Antibody Fv variants against a mycobacterial OmdA domain protein

A glycine in a short loop between two helices marks the site studied here on an OmdA domain containing protein from Mycobacteriaceae. With no side chain, it leaves the loop backbone open to approach, while the surrounding helices present a mixture of charged and nonpolar groups.

Target sequence: MTEREVLDVRAPEHWEQWLEANHDTASDVWVRLFNKAAGDVPLGYGEAVEIALCFGWIDSLARGYDEVSRIQRFSPRTPKSAWSKSNVDRVTRLIESGRMRPQGLRHVDAAKAEGRWPPIQADGGTP

Starting Fv: VH: QVQLQESGPGLVKPSQTLSLTCSFSGFSASEYGVRVGWIRQPSGKGLEWLAYILSNDNKLYNPSLKSRLTISKDTSKNQVSLKITSVTAADTAVYFCANANKRRIVYWGQGTLVTVSS VL: DIQMTQSTSSLSASVGDRVTITCRASQRLGEYLAWYQQKPGKAVKLLIYYVFRLMSGVPSRFSGSGSGTDYTLTISSLQQEDFATYFCQQLKSTPTTFGQGTKLEIK

This is the structural model for those sequences.
Amino acid sequence: MTEREVLDVRAPEHWEQWLEANHDTASDVWVRLFNKAAGDVPLGYGEAVEIALCFGWIDSLARGYDEVSRIQRFSPRTPKSAWSKSNVDRVTRLIESGRMRPQGLRHVDAAKAEGRWPPIQADGGTP
Amino acid sequence: QVQLQESGPGLVKPSQTLSLTCSFSGFSASEYGVRVGWIRQPSGKGLEWLAYILSNDNKLYNPSLKSRLTISKDTSKNQVSLKITSVTAADTAVYFCANANKRRIVYWGQGTLVTVSS
Amino acid sequence: DIQMTQSTSSLSASVGDRVTITCRASQRLGEYLAWYQQKPGKAVKLLIYYVFRLMSGVPSRFSGSGSGTDYTLTISSLQQEDFATYFCQQLKSTPTTFGQGTKLEIK
């Protein structure tokens, strides 16, 4: 199967707008992220992850795309999705700054109710 | 710790331009999702949102006042300014600076009273 | 524009009372409703966001509820420091708008 959709995101606002429209209906998307060889980096990886976490989405697979970019897969969290320390730290900051949305907060609520917040370091990464 | 402090002229004559400055600390106005803006409260009345400036320098204005409002920021000084032209007695209010995002106002300043009087 | 109505402008109560403040929107808001506390000479304080979520440091005696067009702020056992003016705000659409406020006074 070919990759279904690659977003050529030109700004954080474009990524947020896509999530606003699609977060509750899409199963995944691949976001093109530019490296420093492209000169201008319109959306950084960390920023893309933060915006996704606001909607209850998470990063996973990455692939090379061309000499100046890669593609990063994002998809909704599942009930079994692990919480990495880095994503807990990101979400904690997003809550404090008021950027978290109800959809993302419901995943945090579920993790707390199940005793998975904060996580035990042994499971480490993002799913 | 987030802090916002308003400064303004106190008294302004009708038809003049009201200029307000917000000095802030504890956050960056350049961070994605951050808005800095202005809300006012006329004496004995409710709150009225005036304007936001976004991290990318996009500006949002209350449509009822848009023709009279100008918001700007100076990121090197951590300051946001608001100008209101052609003021009348109806512009007498306490003016609040605010740190916000798309979904709520997170922190407010203490407000500064501006009186428009002859 | 979405109009926000707080039908009670002033409410008298005693320390220890359960107090409920109401807010009605001219359109359905979903989860995009916040509550603020205003005291003379102090910065306005965000109490509750997304209808029911307490800001850090807000006492648990405060709670929010509601859906559709009707929302409430409840103080389960009123304390001396809770005498203030309370505003709701809709954040569903621009321009963001506020209720007129409900002043909570000592009886």

Residues are numbered sequentially along each chain, not by an antibody scheme. All structures and effects on binding are computed rather than measured.

In the starting model, heavy CDR3 lies against target Gly98. To one side, heavy Tyr32 and heavy Asn56 meet the target helix bearing Glu13. To the other, light Glu31, Tyr50 and Arg53 cover the target from Met100 to Asp109. Each mutant is made from and compared with the template, meaning the best design so far, beginning with this Fv.

(1) Light M55R, in CDR2, is predicted to weaken binding greatly. Light Met55 has no persistent contact with the target, and the mutant cannot be placed reliably, so contacts do not explain the loss. A charged side chain here may disturb the support of neighboring binding loops. The template keeps methionine.

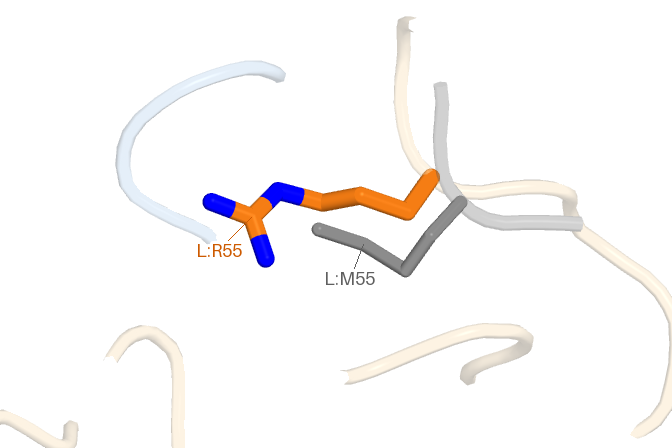
Light M55R is shown with the old side chain in gray and the new one in orange; target residues, blue in other close-ups, are too distant to be drawn. Here and below, any dashes link polar atoms that lie close in one sampled model; the text counts only contacts that most of the models share.

(2) Heavy Y32R and light E31Y, one in each CDR1, together sharply reduce predicted binding. In the template, heavy Tyr32 rests against target Pro12, Glu13, Glu16 and Ile51 and hydrogen bonds to Glu16. Light Glu31 lies on target Pro102 and forms a salt bridge with target Arg106. The mutant has no dependable modelled pose. Losing either the aromatic surface or the charge pair could be responsible, and neither change is kept.

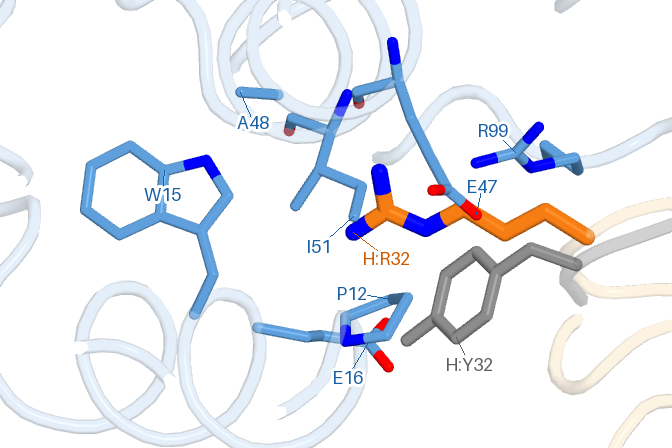
Heavy Y32R is laid onto the earlier design's pose, among target residues including Pro12, Glu16, Ile51 and Arg99.

(3) Heavy N101T, in CDR3, is predicted to boost binding substantially. The asparagine hydrogen bonds to the backbone of target Ser97 and Gly98. Threonine keeps only the Gly98 bond but extends its packing from Gly98 to target Arg99. Elsewhere, heavy Glu31 gains a salt bridge with target Arg99 while approaching the like charge of target Glu50, and heavy Arg104 shifts its hydrogen bond from the backbone of target Ile95 to that of Met100. Threonine, with a hydroxyl and a methyl close to its main chain, may seat CDR3 more snugly on the target loop. This mutant becomes the template.

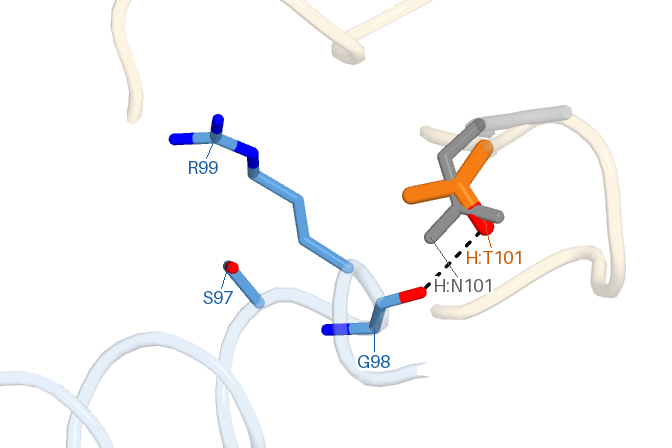
Heavy N101T is shown beside target Ser97, Gly98 and Arg99.

(4) With heavy K102H and heavy V106L, both in CDR3, predicted binding is essentially unchanged. In the template, heavy Lys102 pairs with target Glu20 but sits near the positive charge of target Arg101, whereas histidine simply packs against Arg101. Heavy Val106 only grazes target Glu96, Ser97 and Gly98, and the longer leucine settles onto Gly98. Heavy Glu31 loses its salt bridges to target Arg93 and Arg99, along with its proximity to target Glu50. Added packing and reduced repulsion may offset the lost charge pairs. The template stays as it is.

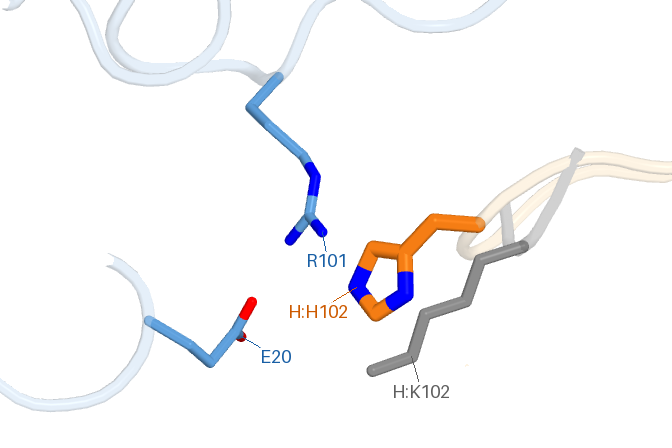
Heavy K102H is shown with target Glu20 and Arg101.

(5) The mutant combining heavy Y32F with light R53Y is predicted to bind far worse. Phenylalanine preserves the ring of heavy Tyr32 but lacks a hydroxyl to offer target Glu16. Light Arg53, in CDR2, lies along target Leu105 and forms a salt bridge with target Asp109, which a neutral tyrosine cannot reproduce. No reliable pose emerges, and the cost cannot be divided between the changes. Both are discarded.

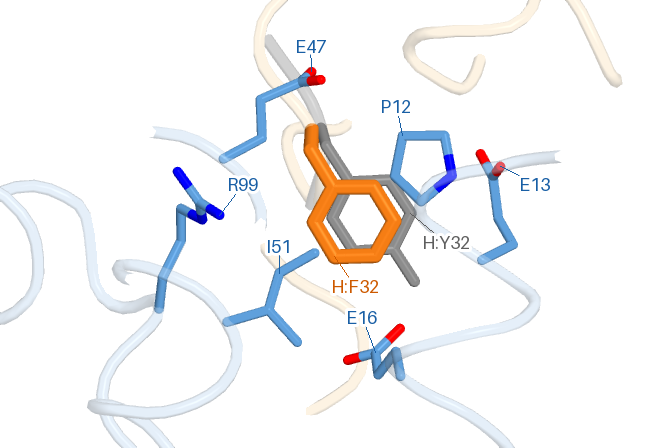
Heavy Y32F appears among target residues including Pro12, Glu13, Glu16 and Ile51.

(6) Heavy R104M together with heavy V106L improves predicted binding. Methionine gives up the arginine's hydrogen bond to the backbone of target Met100 but stays against Gly98, and leucine turns the valine's glancing contact into packing on target Ser97 and Gly98. Heavy Glu31 is no longer close to target Glu50, and heavy Thr101 loses its packing on target Arg99. Nonpolar side chains plausibly suit the exposed surface around the glycine, although neither change is tested alone. Both enter the template.

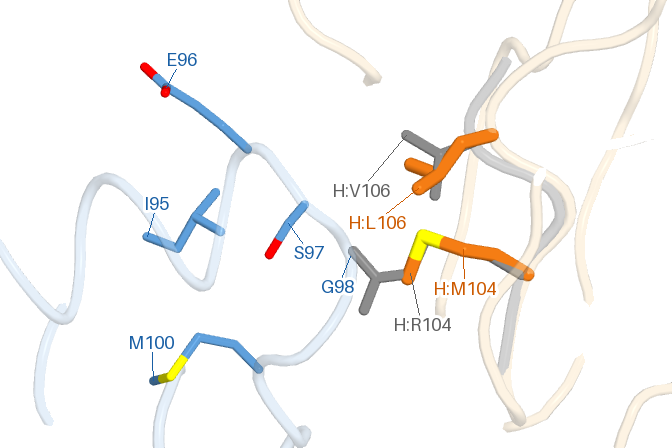
Heavy R104M and V106L are shown with target Ile95, Glu96, Ser97, Gly98 and Met100.

(7) Heavy Y32L is predicted to diminish binding severely. Leucine touches target Glu13, Ile51 and Arg99, and its backbone still bonds to Arg99, but the tyrosine's contacts with target Pro12 and Glu16 disappear. So do the hydrogen bonds from heavy Asn56 to target Glu13 and from heavy Thr101 to target Gly98. The reach and hydroxyl of tyrosine therefore seem to help position other parts of the heavy chain as well. Tyrosine is retained.

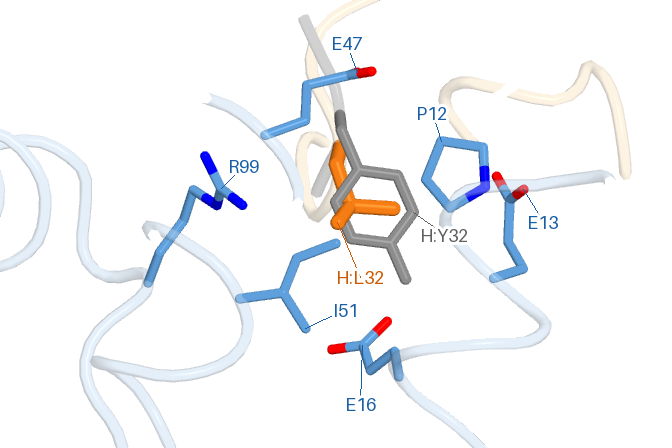
Heavy Y32L is shown with target residues including Pro12, Glu13, Glu16, Ile51 and Arg99.

(8) Light R53A greatly reduces predicted binding. Alanine has neither the length to cover target Leu105 as arginine does nor the charge to pair with target Asp109, and the Fv no longer adopts a well-defined position on the target. This single change shows that the modelled interface depends on the arginine, without separating its packing from its charge. The template is unaltered.

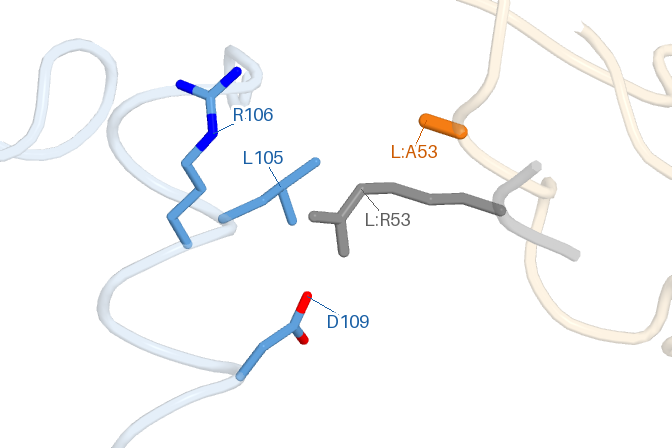
Light R53A is shown facing target Leu105, Arg106 and Asp109.

(9) Light Y49I, in the framework next to CDR2, leaves predicted binding about the same. The tyrosine only brushes target Ile95 and Leu105, and isoleucine makes no lasting contact. The hydrogen bond from the backbone of heavy Tyr32 to target Arg99 is also lost, at no evident cost. The ring at light position 49 appears dispensable, but the change is not adopted.

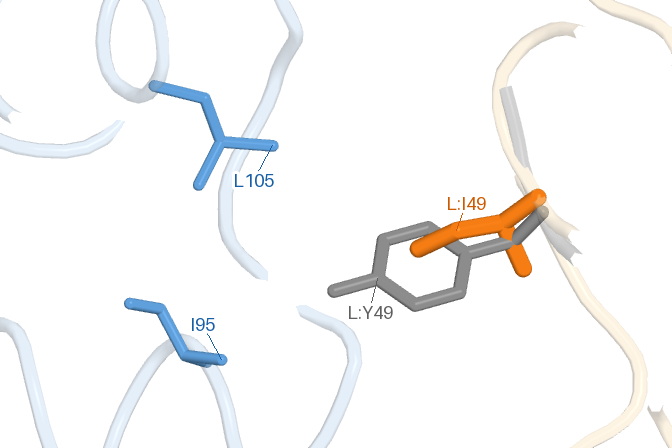
Light Y49I is shown near target Ile95 and Leu105.

(10) Light Y50G, in CDR2, is predicted to weaken binding drastically. Light Tyr50 hydrogen bonds to the backbone of target Met100 and lies across target Arg101, Pro102 and Leu105, spanning the junction of loop and helix. Glycine removes this whole surface and may also loosen CDR2, which would account for the mutant's uncertain placement. The tyrosine stays.

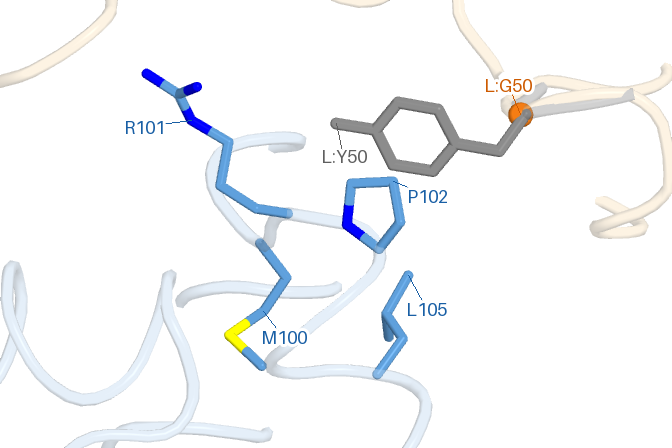
Light Y50G is laid onto the earlier design's pose beside target Met100, Arg101, Pro102 and Leu105.

(11) With heavy M104I, the Fv is predicted to bind much worse. Both side chains rest on target Gly98. The only contact lost is the bond from the heavy Tyr32 backbone to target Arg99, which mutant 9 loses without penalty, so the contacts leave this result unexplained. Isoleucine branches next to the main chain and may fit CDR3 less well than the flexible methionine or arginine. Methionine remains in the template.

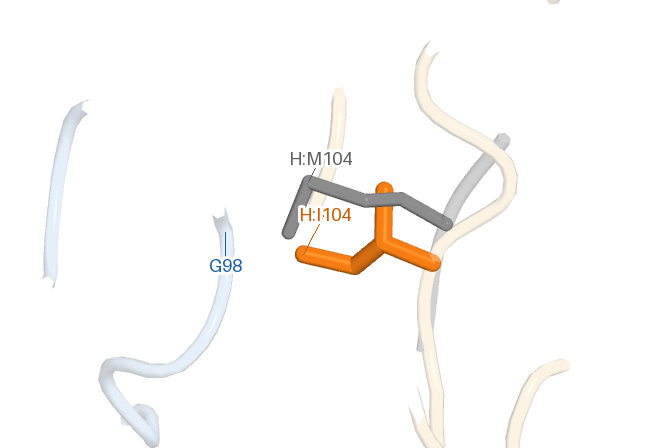
Heavy M104I is shown against target Gly98.

(12) Heavy R103N, in CDR3, is predicted to strengthen binding. In the template, heavy Arg103 lies close to target Arg101 and lacks the salt bridge to target Glu20 that it makes in the starting model. The shorter, neutral asparagine hardly reaches Arg101. Since no new bond appears, relief of charge repulsion is the likely source of the gain. The change is carried forward.

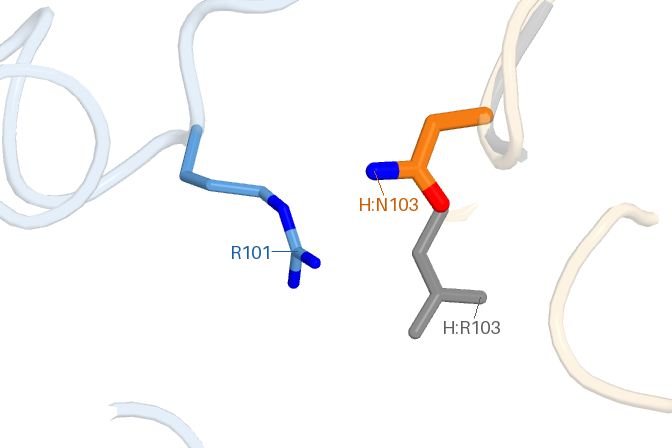
Heavy R103N is shown beside target Arg101.

(13) Heavy N103F has no appreciable effect on predicted binding. Phenylalanine packs against target Arg101, which asparagine merely skims. Aromatic rings often pair well with arginine, yet the added contact brings no advantage here. Taken with mutant 12, this suggests that removing the positive charge matters more than the size of its replacement. The template keeps asparagine.

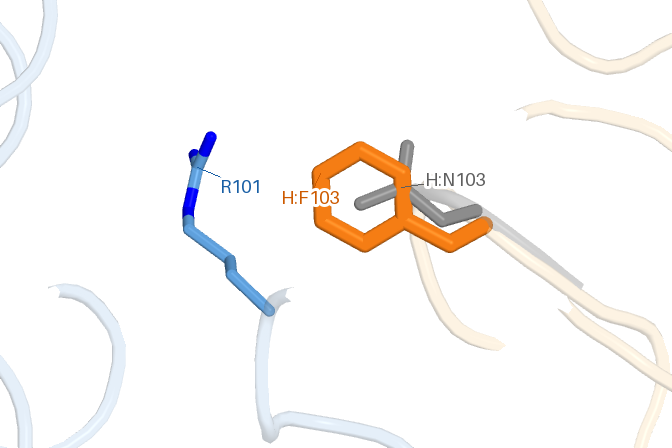
Heavy N103F is shown with target Arg101.

(14) Light E31L and light R53M together are predicted to diminish binding greatly. The template residues pack against target Pro102 and Leu105 and form salt bridges with target Arg106 and Asp109, respectively. Leucine and methionine could supply nonpolar surface but neither charge pair, and the mutant finds no convincing pose. The result fits the losses in mutants 5 and 8, which also replace light Arg53, so the separate contribution of light Glu31 remains unknown. Neither change is retained.

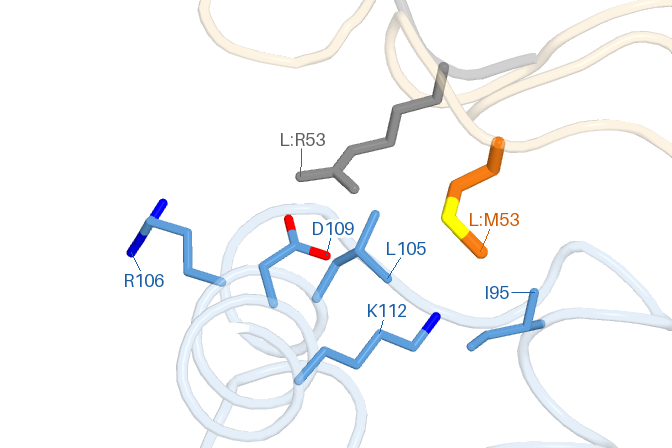
Light R53M is shown among target residues including Leu105, Arg106 and Asp109.

(15) For light Y32F, in CDR1, predicted binding is effectively unchanged. Light Tyr32 makes only marginal contact with target Pro102, and phenylalanine makes none consistently. The hydroxyl appears to contribute little at this edge of the interface, and the template stands.

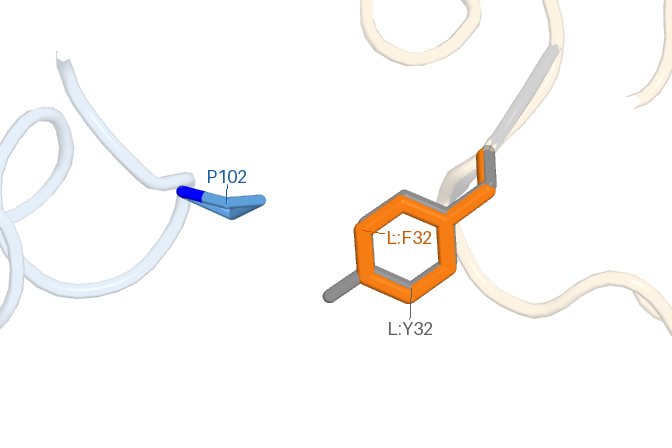
Light Y32F is shown near target Pro102.

The best design overall is mutant 12, which carries heavy N101T, R103N, R104M and V106L with the starting light chain. It is predicted to bind far better than the starting Fv, and its interface is modelled with confidence.

Final Fv: VH: QVQLQESGPGLVKPSQTLSLTCSFSGFSASEYGVRVGWIRQPSGKGLEWLAYILSNDNKLYNPSLKSRLTISKDTSKNQVSLKITSVTAADTAVYFCANATKNMILYWGQGTLVTVSS VL: DIQMTQSTSSLSASVGDRVTITCRASQRLGEYLAWYQQKPGKAVKLLIYYVFRLMSGVPSRFSGSGSGTDYTLTISSLQQEDFATYFCQQLKSTPTTFGQGTKLEIK

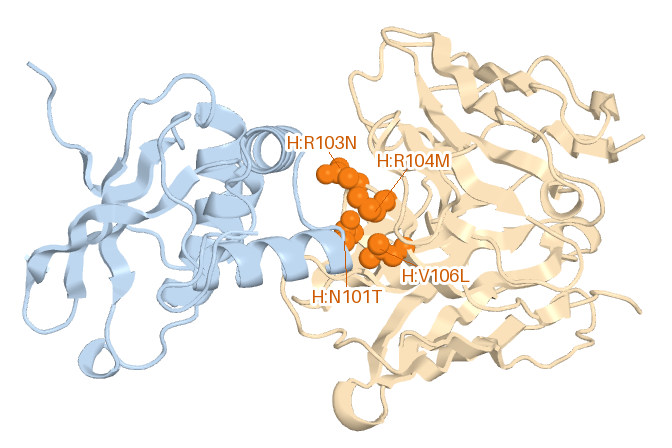
The whole final complex is shown with the target in pale blue, the Fv in pale orange and the side chains that differ from the start as orange spheres.

The predictions favor a binder that covers the target's Gly98 loop closely and is anchored on both sides. One anchor is heavy Tyr32, whose ring lies against target Pro12 and Ile51 and which hydrogen bonds to target Glu16. The other comprises light Tyr50, across target Met100 to Leu105, and light Arg53, a long cationic side chain reaching target Asp109. Light Glu31 complements target Arg106, although its importance is not isolated. Over the loop, the preferred arrangement is a compact hydrogen-bonding threonine at heavy 101, with nonpolar methionine and leucine together at heavy 104 and 106. Heavy 103 is better neutral, since it faces target Arg101, while light 32 and 49 tolerate the nonpolar replacements tried. The predictions argue against shrinking either anchoring tyrosine, replacing light Arg53 with an uncharged residue, putting isoleucine at heavy 104, or placing arginine at heavy 103 or light 55.